The binder, an antibody Fv, covered a mostly loop-built face of the UPF0125 protein NCTC12871_01173 from Pseudomonadota. That surface ran from a helix into a long loop, mixing hydrophobic side chains with charged and polar ones. All structures and binding effects described here were computed, and none was measured.

Target sequence: MSDIRITIAYALPKRHFLKSYTVSEGTTVEEAILHSKLLEKFPNIDLHKNKVGIFSRPVTLKDTVNNGDRIEIYRPLLADPREIRRQRAKEQAMNS

Starting design: VH: QVQLQQSGPELEKPGASVKISCKASGYTFTNHPMNWVKQSHGKSLEWIGLIRPEWDSTSYNQKFRGKATLTVDKSSSTAYMDLLSLTSEDSAVYFCARDGDTDYAFAYWGSGTPVTVSS VL: DIELTQSPAIMSASPGEKVTMTCSASSSVEEVHWYQQKSGTSPKRWIYDTSNLYSGVPGRFSGSGSGNSYSLTISSVEAEDDATYYCQQILSSPFTFGSGTKVEIK

Predicted starting complex, target first:
């Protein structure tokens, strides 16, 4: 048996989306979100902007999920000025 | 500087298909989704859908499922939209648009590709 | 779908006048975004997250609102403001735009 159950939560200011999904063992956080129906409803979710966690601990998109995990997708906090500068410098270097 | 260069005007007959391109430059193509928007003559804008190049992942406006197909070529930093089974209702200007660096608004727009479907 | 209703559809103004246009959502949205489009051109980023002006947008523009009621105000219009303005929501699928407010400068 290779299927596990997880929950994906997406917090909005006035509402909270919470839904359970069945995925294969070894599924990453990234795969779980991308293959969920969540992105059909909320296409604005962007794994390059939104931070993710499991039970309020930060995780990476490449971490695998375990049975019973709750993946939490956070709204982007205010853009971190250091992160904005880093990203723009990288994009500008590619453009030269 | 972010630029989105779209393919030129199309004139097609009913029942045909057309493929519109949007070549991106000035940023890392795989870091941002590409949106597509329809503007009918003298009318409001309609969101068609988006594609996430890193994952080849799409989200569509239900109204356009079966009409539009979104794809990317990561090696050329180009997004494509296929419109199938054209009718006169598909006559419009089609835009590609990219989100902002830190916001979700459509911060960068292509020049638009007019598509005319004649009888 | 969340419908955005813009009012008025068309308005005329003389240089120096204050104009206000509205964007009403059929259900509560958290933010709206605004775009300026001049005849024969692509839409142009204008205001994001209700009230934040993009770089290069004149300070005479402002946006406000919450819930399902939003507005864009031009404190003292200039000839270059002759354009159509669209609001947009990106809360959920499908993303939707308002029908536009065309501002004509006399």
């Amino acid at each position: 048996m290779s299927d596990i159950r997880i929950t994906i939560a997406y917090a909005l200011p006035k509402r909270h989306f919470l839904k359970s999904y069945t995925v294969s063992e070894g599924t990453t956080v990234e795969e779980a979100i991308l293959h969920s129906k969540l992105l059909e409803k909320f296409p604005n979710i962007d794994l390059h902007k939104n931070k993710v966690g499991i039970f309020s601990r930060p995780v990476t998109l490449k971490d695998t999920v375990n049975n019973g995990d709750r993946i939490e997708i956070y709204r982007p906090l205010l853009a971190d000025p250091r992160e904005i500068r880093r990203q723009r410098a990288k994009e500008q270097a590619m453009n030269s | 500087q972010v630029q989105l260069q779209q393919s030129g005007p199309e004139l097609e007959k009913p029942g045909a298909s057309v493929k519109i391109s949007c070549k991106a430059s000035g940023y890392t193509f795989t870091n941002h989704p590409m949106n597509w928007v329809k503007q009918s003559h003298g009318k409001s804008l309609e969101w068609i859908g988006l594609i996430r190049p890193e994952w080849d992942s799409t989200s569509y406006n239900q109204k356009f499922r079966g009409k539009a197909t979104l794809t990317v070529d990561k090696s050329s930093s180009t997004a494509y939209m296929d419109l199938l089974s054209l009718t006169s209702e598909d006559s419009a200007v089609y835009f590609c648009a990219r989100d902002g660096d830190t916001d979700y608004a459509f911060a960068y727009w292509g020049s638009g590709t007019p598509v005319t479907v004649s009888s | 779908d969340i419908e955005l209703t813009q009012s008025p559809a068309i308005m005329s103004a003389s240089p120096g006048e204050k104009v206000t246009m509205t964007c009403s959502a059929s259900s509560s949205v958290e933010e709206v975004h605004w775009y300026q489009q001049k005849s024969g051109t692509s839409p142009k980023r204008w205001i994001y997250d209700t009230s934040n002006l993009y770089s290069g947008v004149p300070g005479r523009f402002s946006g406000s609102g919450s819930g399902n009621s939003y507005s864009l105000t031009i404190s003292s219009v200039e000839a270059e403001d002759d354009a159509t303005y669209y609001c947009q929501q990106i809360l959920s699928s499908p993303f939707t735009f308002g029908s536009g407010t065309k501002v004509e400068i006399k």

Numbering is sequential along each chain shown, with no antibody numbering scheme applied. Each variant was made from the working design, the best one up to that point, and compared with it.

## Heavy S59->L

Heavy S59, in CDR-H2, hydrogen-bonded to the backbone of target L39 and lay against target P43. Leucine here was predicted to diminish binding sharply, and the variant could not be placed reliably on the target. Leucine has no hydroxyl to offer the backbone, and its branched side chain may have been too large for the space.

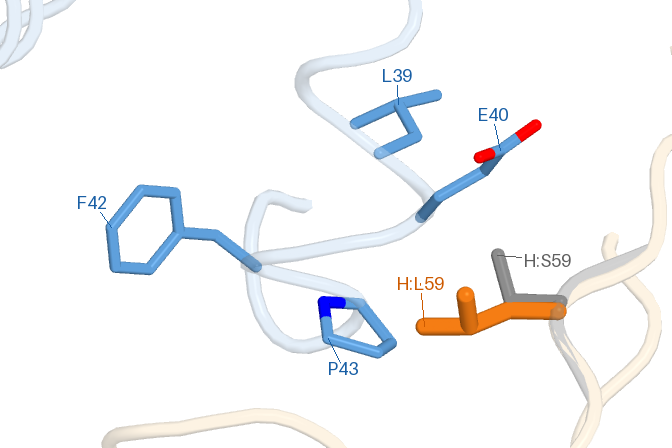
Heavy S59->L laid onto the earlier pose, with the old side chain in gray, the new one in orange and target L39, E40, F42 and P43 in blue. In every panel, a dashed line is a polar contact in that particular model; the text goes by what most predictions agree on, which may be fewer bonds.

## Heavy S59->Y

The same serine, with its bond to target L39 and its contact with P43, was next replaced by tyrosine. This variant underperformed badly in silico and also lacked a dependable pose. Tyrosine has a hydroxyl, but at the far end of a ring. Together, the two substitutions suggested that the position needed a short polar side chain.

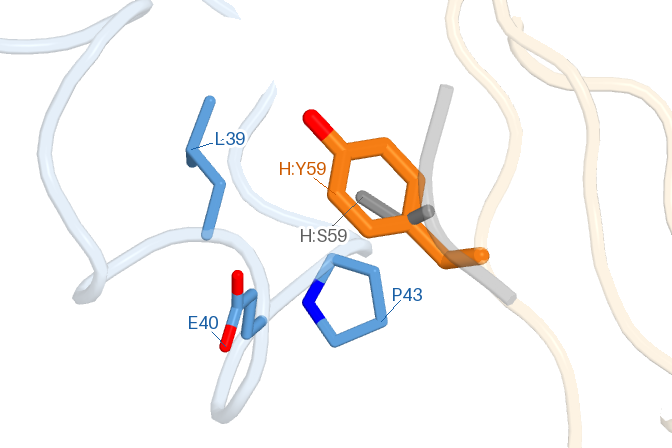
Heavy S59->Y with target L39, E40 and P43.

## Heavy T28->N

Heavy T28, in CDR-H1, had no consistent contact with the target. Asparagine was predicted to be tolerated, with no real gain, so threonine stayed. The new side chain rested against target M94, near the C-terminus, but that peripheral contact apparently added little.

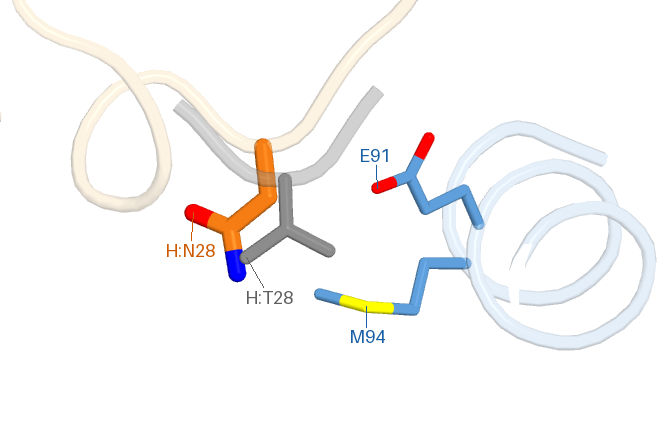
Heavy T28->N with target E91 and M94.

## Heavy Y104->A

Heavy Y104, in CDR-H3, packed against target N44, K49 and P76 and hydrogen-bonded to N50. Cutting it back to alanine was predicted to destabilize the complex severely, and no trustworthy pose emerged. A methyl group could presumably replace neither the ring's broad surface nor its hydroxyl, though this variant did not show which mattered more.

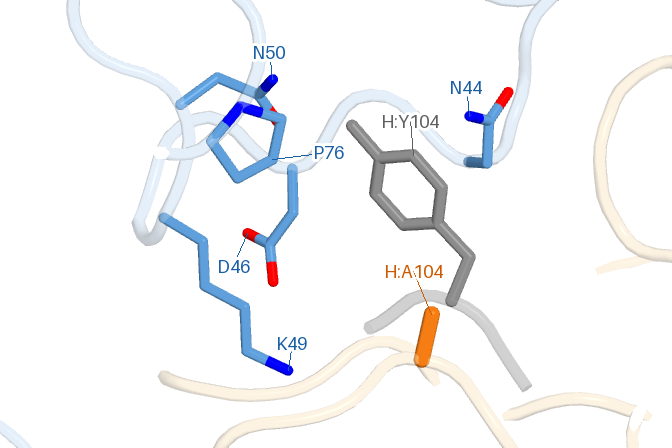
Heavy Y104->A with target N44, D46, K49, N50 and P76.

## Light L91->M

Light L91, in CDR-L3, only grazed target L12, R15, F42 and N44. Methionine left predicted binding essentially unchanged and was not kept. It brushed F42 and N44, while light S93 lost its hydrogen bond to the backbone of target E40. One loosely engaged hydrophobic side chain seemed about as useful as another.

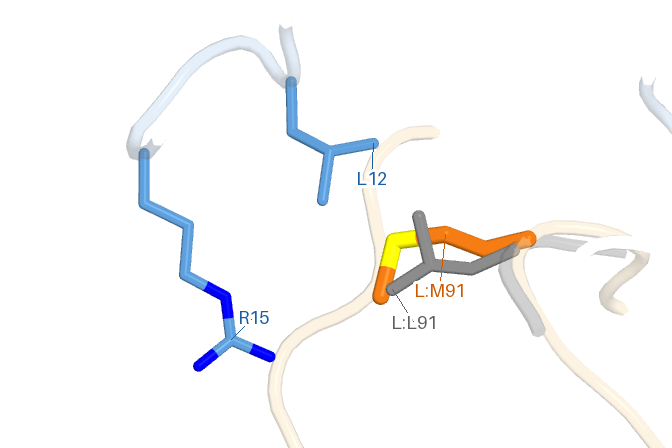
Light L91->M with target L12 and R15.

## Light L91->G

Glycine removed the same leucine side chain altogether, along with its faint contacts to target L12, R15, F42 and N44. The substitution was predicted to boost binding and entered the working design.

The backbone of light G91 now hydrogen-bonded to target R15. In CDR-L1, light E30 gained a salt bridge with R15 and light E31 gained one with target R75, although light S92 lost its packing against target F42. Less bulk and a more flexible backbone probably let the light chain settle against these arginines.

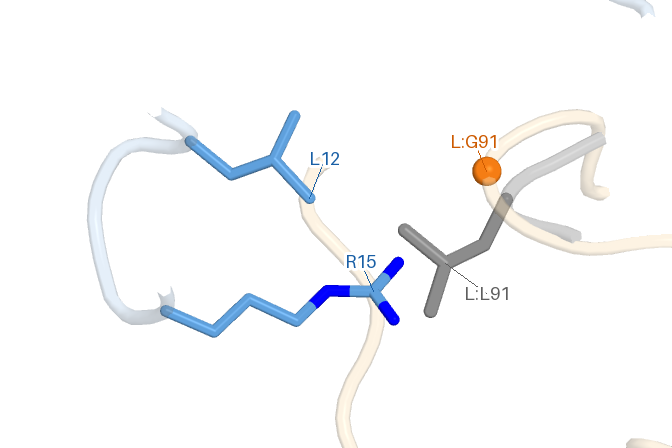
Light L91->G with target L12 and R15.

## Heavy R52->K

Heavy R52, in CDR-H2, lay along target L39 and hydrogen-bonded to the backbone of P43. Lysine was predicted to be highly damaging, leaving the binding mode uncertain. Positive charge alone was evidently insufficient. Arginine's longer reach and flat guanidinium group probably suited a site that called for both packing and hydrogen bonding.

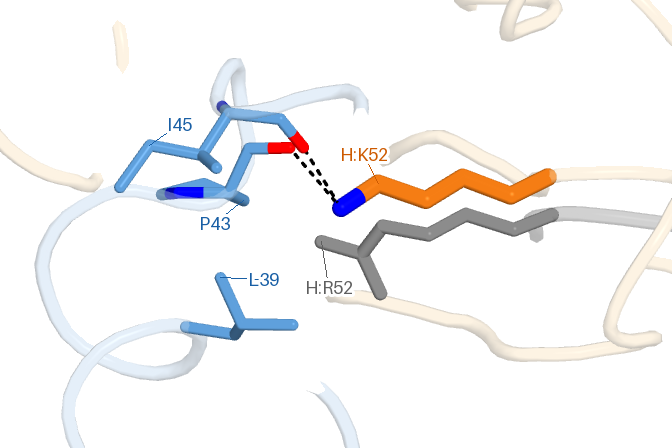
Heavy R52->K with target L39, P43 and I45.

## Heavy R52->W

Tryptophan was then tried in place of the arginine that linked target L39 and the P43 backbone. In silico, it underperformed by a wide margin, again without a convincing pose. The indole is flat and can donate a hydrogen bond, but it is bulky, rigid and uncharged. Neither replacement appeared to reproduce arginine's combination of shape and polarity.

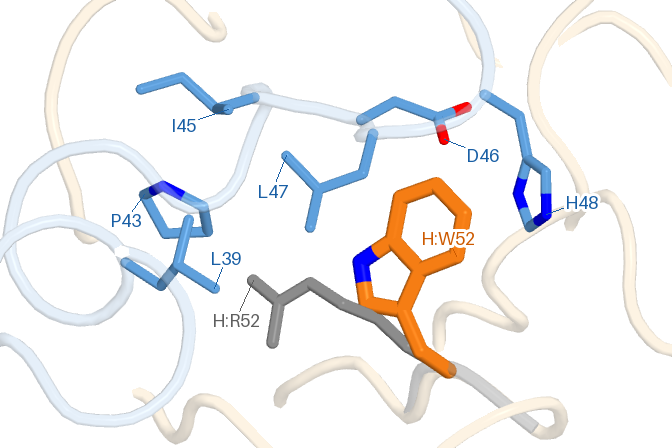
Heavy R52->W laid onto the earlier pose, with target L39, P43, I45, D46, L47 and H48.

## Heavy D99->E

Heavy D99, in CDR-H3, formed a salt bridge with target K49 while sitting close to the like charge of target D46. Lengthening it to glutamate was predicted to be advantageous, and the substitution was carried forward.

Heavy E99 kept the salt bridge and now packed against D46, despite their shared charge. Heavy D103 gained a backbone hydrogen bond to K49, while the bridge from light E31 to target R75 dropped out. The extra methylene may have let the loop fit around K49 more comfortably.

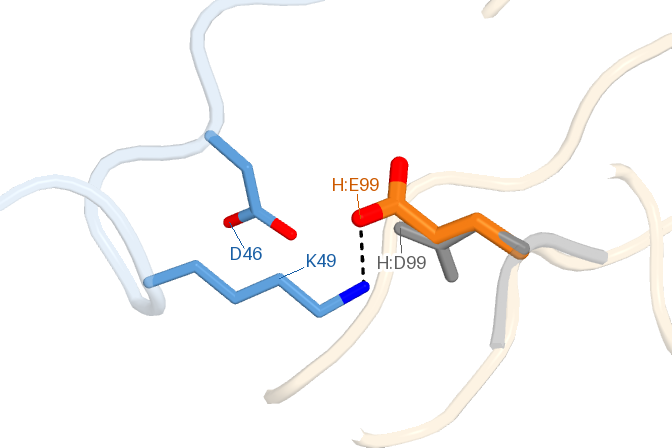
Heavy D99->E with target D46 and K49.

## Heavy W55->F

Heavy W55, in CDR-H2, hydrogen-bonded to target E30 and packed against target L34, L47 and H48. A large loss of binding was predicted for phenylalanine. Its ring still touched target E30, L34 and L47, but the hydrogen bond and the H48 contact were gone. The patch probably needed both the larger indole surface and its NH donor.

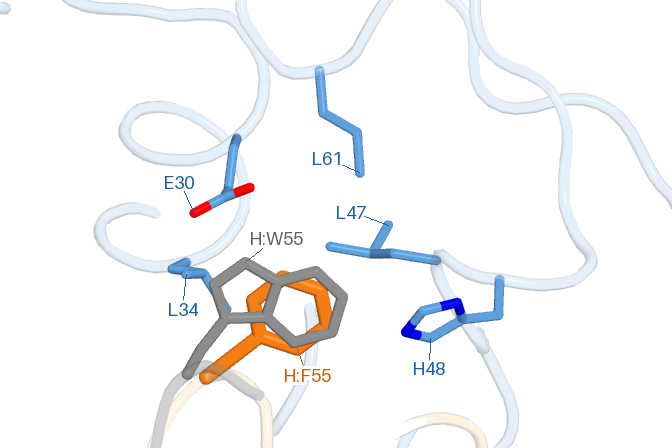
Heavy W55->F with target E30, L34, L47, H48 and L61.

## Heavy W55->M

Methionine was the next replacement for the tryptophan that bonded to target E30 and covered L34, L47 and H48. It was predicted to destabilize the complex greatly, and its placement on the target was unresolved. Like phenylalanine, it is smaller and lacks a side-chain donor, which reinforced the inference that hydrophobicity alone was not enough.

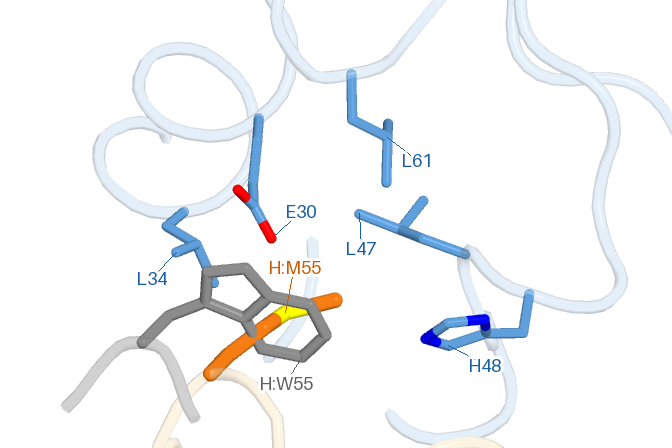
Heavy W55->M with target E30, L34, L47, H48 and L61.

## Heavy D101->N

Heavy D101, in CDR-H3, had formed a salt bridge with target R88 in the starting design, but in the working design it merely skimmed target K49. Its neutral counterpart, asparagine, was predicted to diminish binding and was discarded.

Heavy N101 was just as marginally in contact with K49, and heavy E99 shifted its packing from target D46 to K49. The contacts did not clearly explain the loss, though a negative charge near the lysine may have helped at a distance.

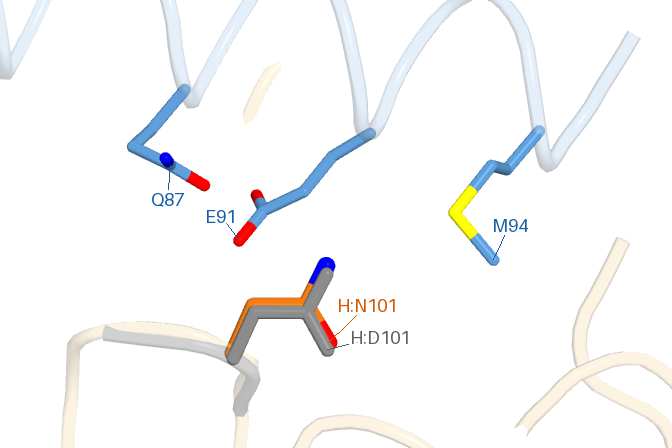
Heavy D101->N, with the old binder laid onto the new pose, beside target Q87, E91 and M94.

## Light G91->P

At this stage, light G91 made only glancing contact with target F42 and N44. The proline variant underperformed the working design heavily in silico.

Light P91 packed against target L12, F42 and N44, and light E30 gained hydrogen bonds with target K14, while heavy E99 lost its packing on target D46. The added contacts therefore did not account for the outcome. Proline's ring restricts the backbone, and it may have denied CDR-L3 a shape that glycine adopted most easily of the residues tried.

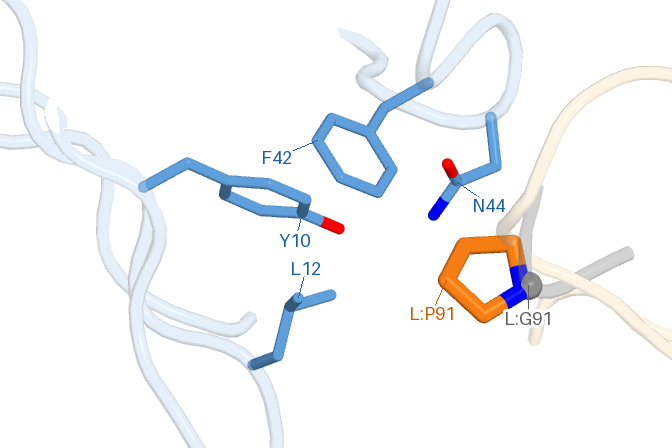
Light G91->P with target Y10, L12, F42 and N44.

## Heavy L50->F

Heavy L50, in CDR-H2, packed against target P43, as did the framework residue heavy W47. Phenylalanine was predicted to be severely damaging, and no well-defined pose was found. Aromatic rings often stack well on proline, but several binder residues already surrounded this one, so the larger side chain probably crowded the site.

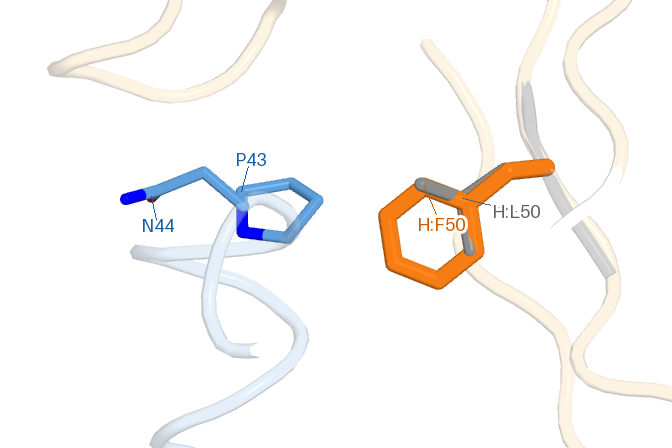
Heavy L50->F laid onto the earlier pose, with target P43 and N44.

## Heavy E99->H

Heavy E99 held a salt bridge with target K49 and packed against the similarly charged target D46. With histidine there, binding was predicted to diminish steeply.

Heavy H99 scarcely reached K49, and the return of the bridge between light E31 and target R75 did not compensate. Aspartate and glutamate had both paired with the lysine, so that attraction likely outweighed any repulsion from D46.

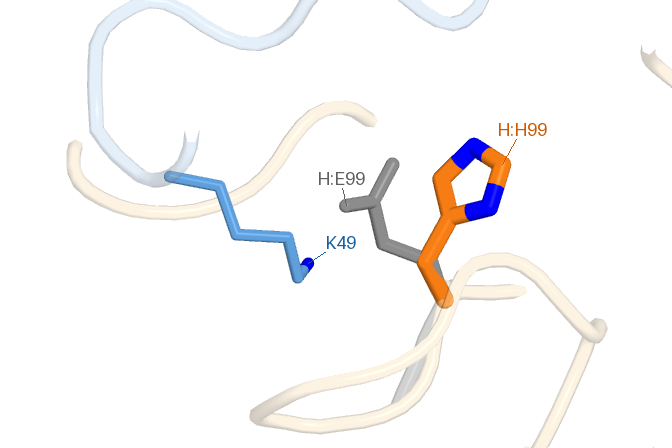
Heavy E99->H, with the old binder laid onto the new pose, beside target K49.

## Light F95->M

Light F95, in CDR-L3, packed against target P43 and N44. Methionine was predicted to stabilize the complex and joined the working design.

Light M95 touched the same residues. Elsewhere, light S92 gained a hydrogen bond to target R15 and heavy W55 packed against target E30, while heavy S59 lost its contact with P43. A slimmer, flexible side chain may have preserved the local packing while letting neighboring loops adjust.

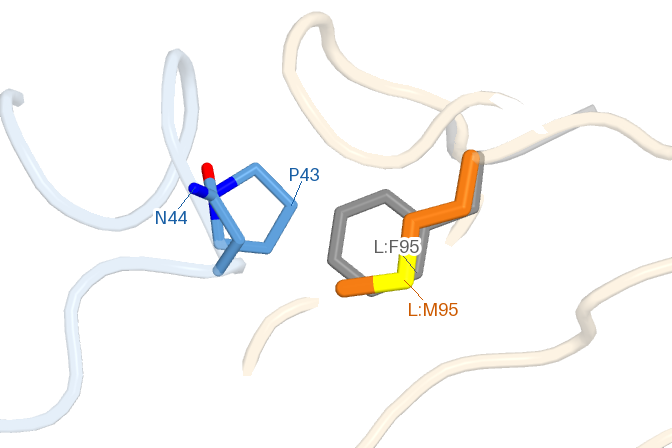
Light F95->M with target P43 and N44.

## The resulting design

The best design carried light L91->G + heavy D99->E + light F95->M. It far outperformed the starting design in silico, and its interface was predicted with confidence.

Final sequence: VH: QVQLQQSGPELEKPGASVKISCKASGYTFTNHPMNWVKQSHGKSLEWIGLIRPEWDSTSYNQKFRGKATLTVDKSSSTAYMDLLSLTSEDSAVYFCAREGDTDYAFAYWGSGTPVTVSS VL: DIELTQSPAIMSASPGEKVTMTCSASSSVEEVHWYQQKSGTSPKRWIYDTSNLYSGVPGRFSGSGSGNSYSLTISSVEAEDDATYYCQQIGSSPMTFGSGTKVEIK

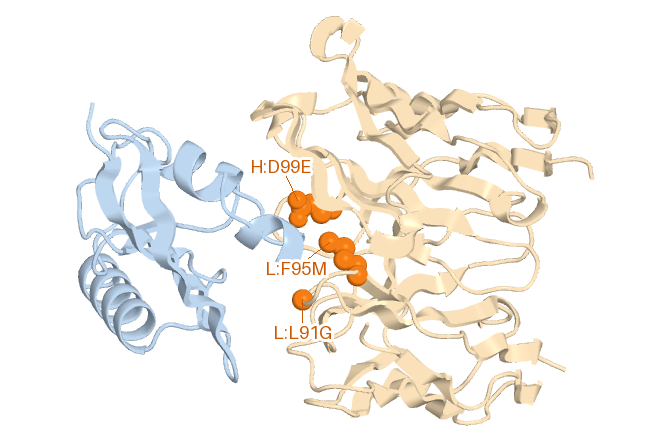
The whole final complex, with the target in pale blue, the binder in pale orange and the side chains that differ from the start as orange spheres.

## What the predictions favored

Target P43 and N44 formed a packing center shared by both chains. Heavy W47 and L50 and light S93 and M95 surrounded the proline, and the predictions favored leucine at heavy 50 and methionine at light 95 over phenylalanine at either. Beside them, target L39 was best served by arginine at heavy 52 and a small hydroxyl at heavy 59 to bond with its backbone.

The patch of target E30, L34, L47 and H48 favored tryptophan at heavy 55, a broad ring with a hydrogen-bond donor. Target K49 favored an acid at heavy 99, preferably glutamate, with aspartate retained at heavy 101 and tyrosine at heavy 104 spanning target N44, K49, N50 and P76. On the light side, glycine at 91 was preferred, in a pose where light E30 and E31 paired with target R15 and R75.

The predictions argued against added bulk at heavy 50 and 59, replacing heavy R52, shrinking heavy W55 or Y104, removing negative charge near target K49, and placing proline at light 91.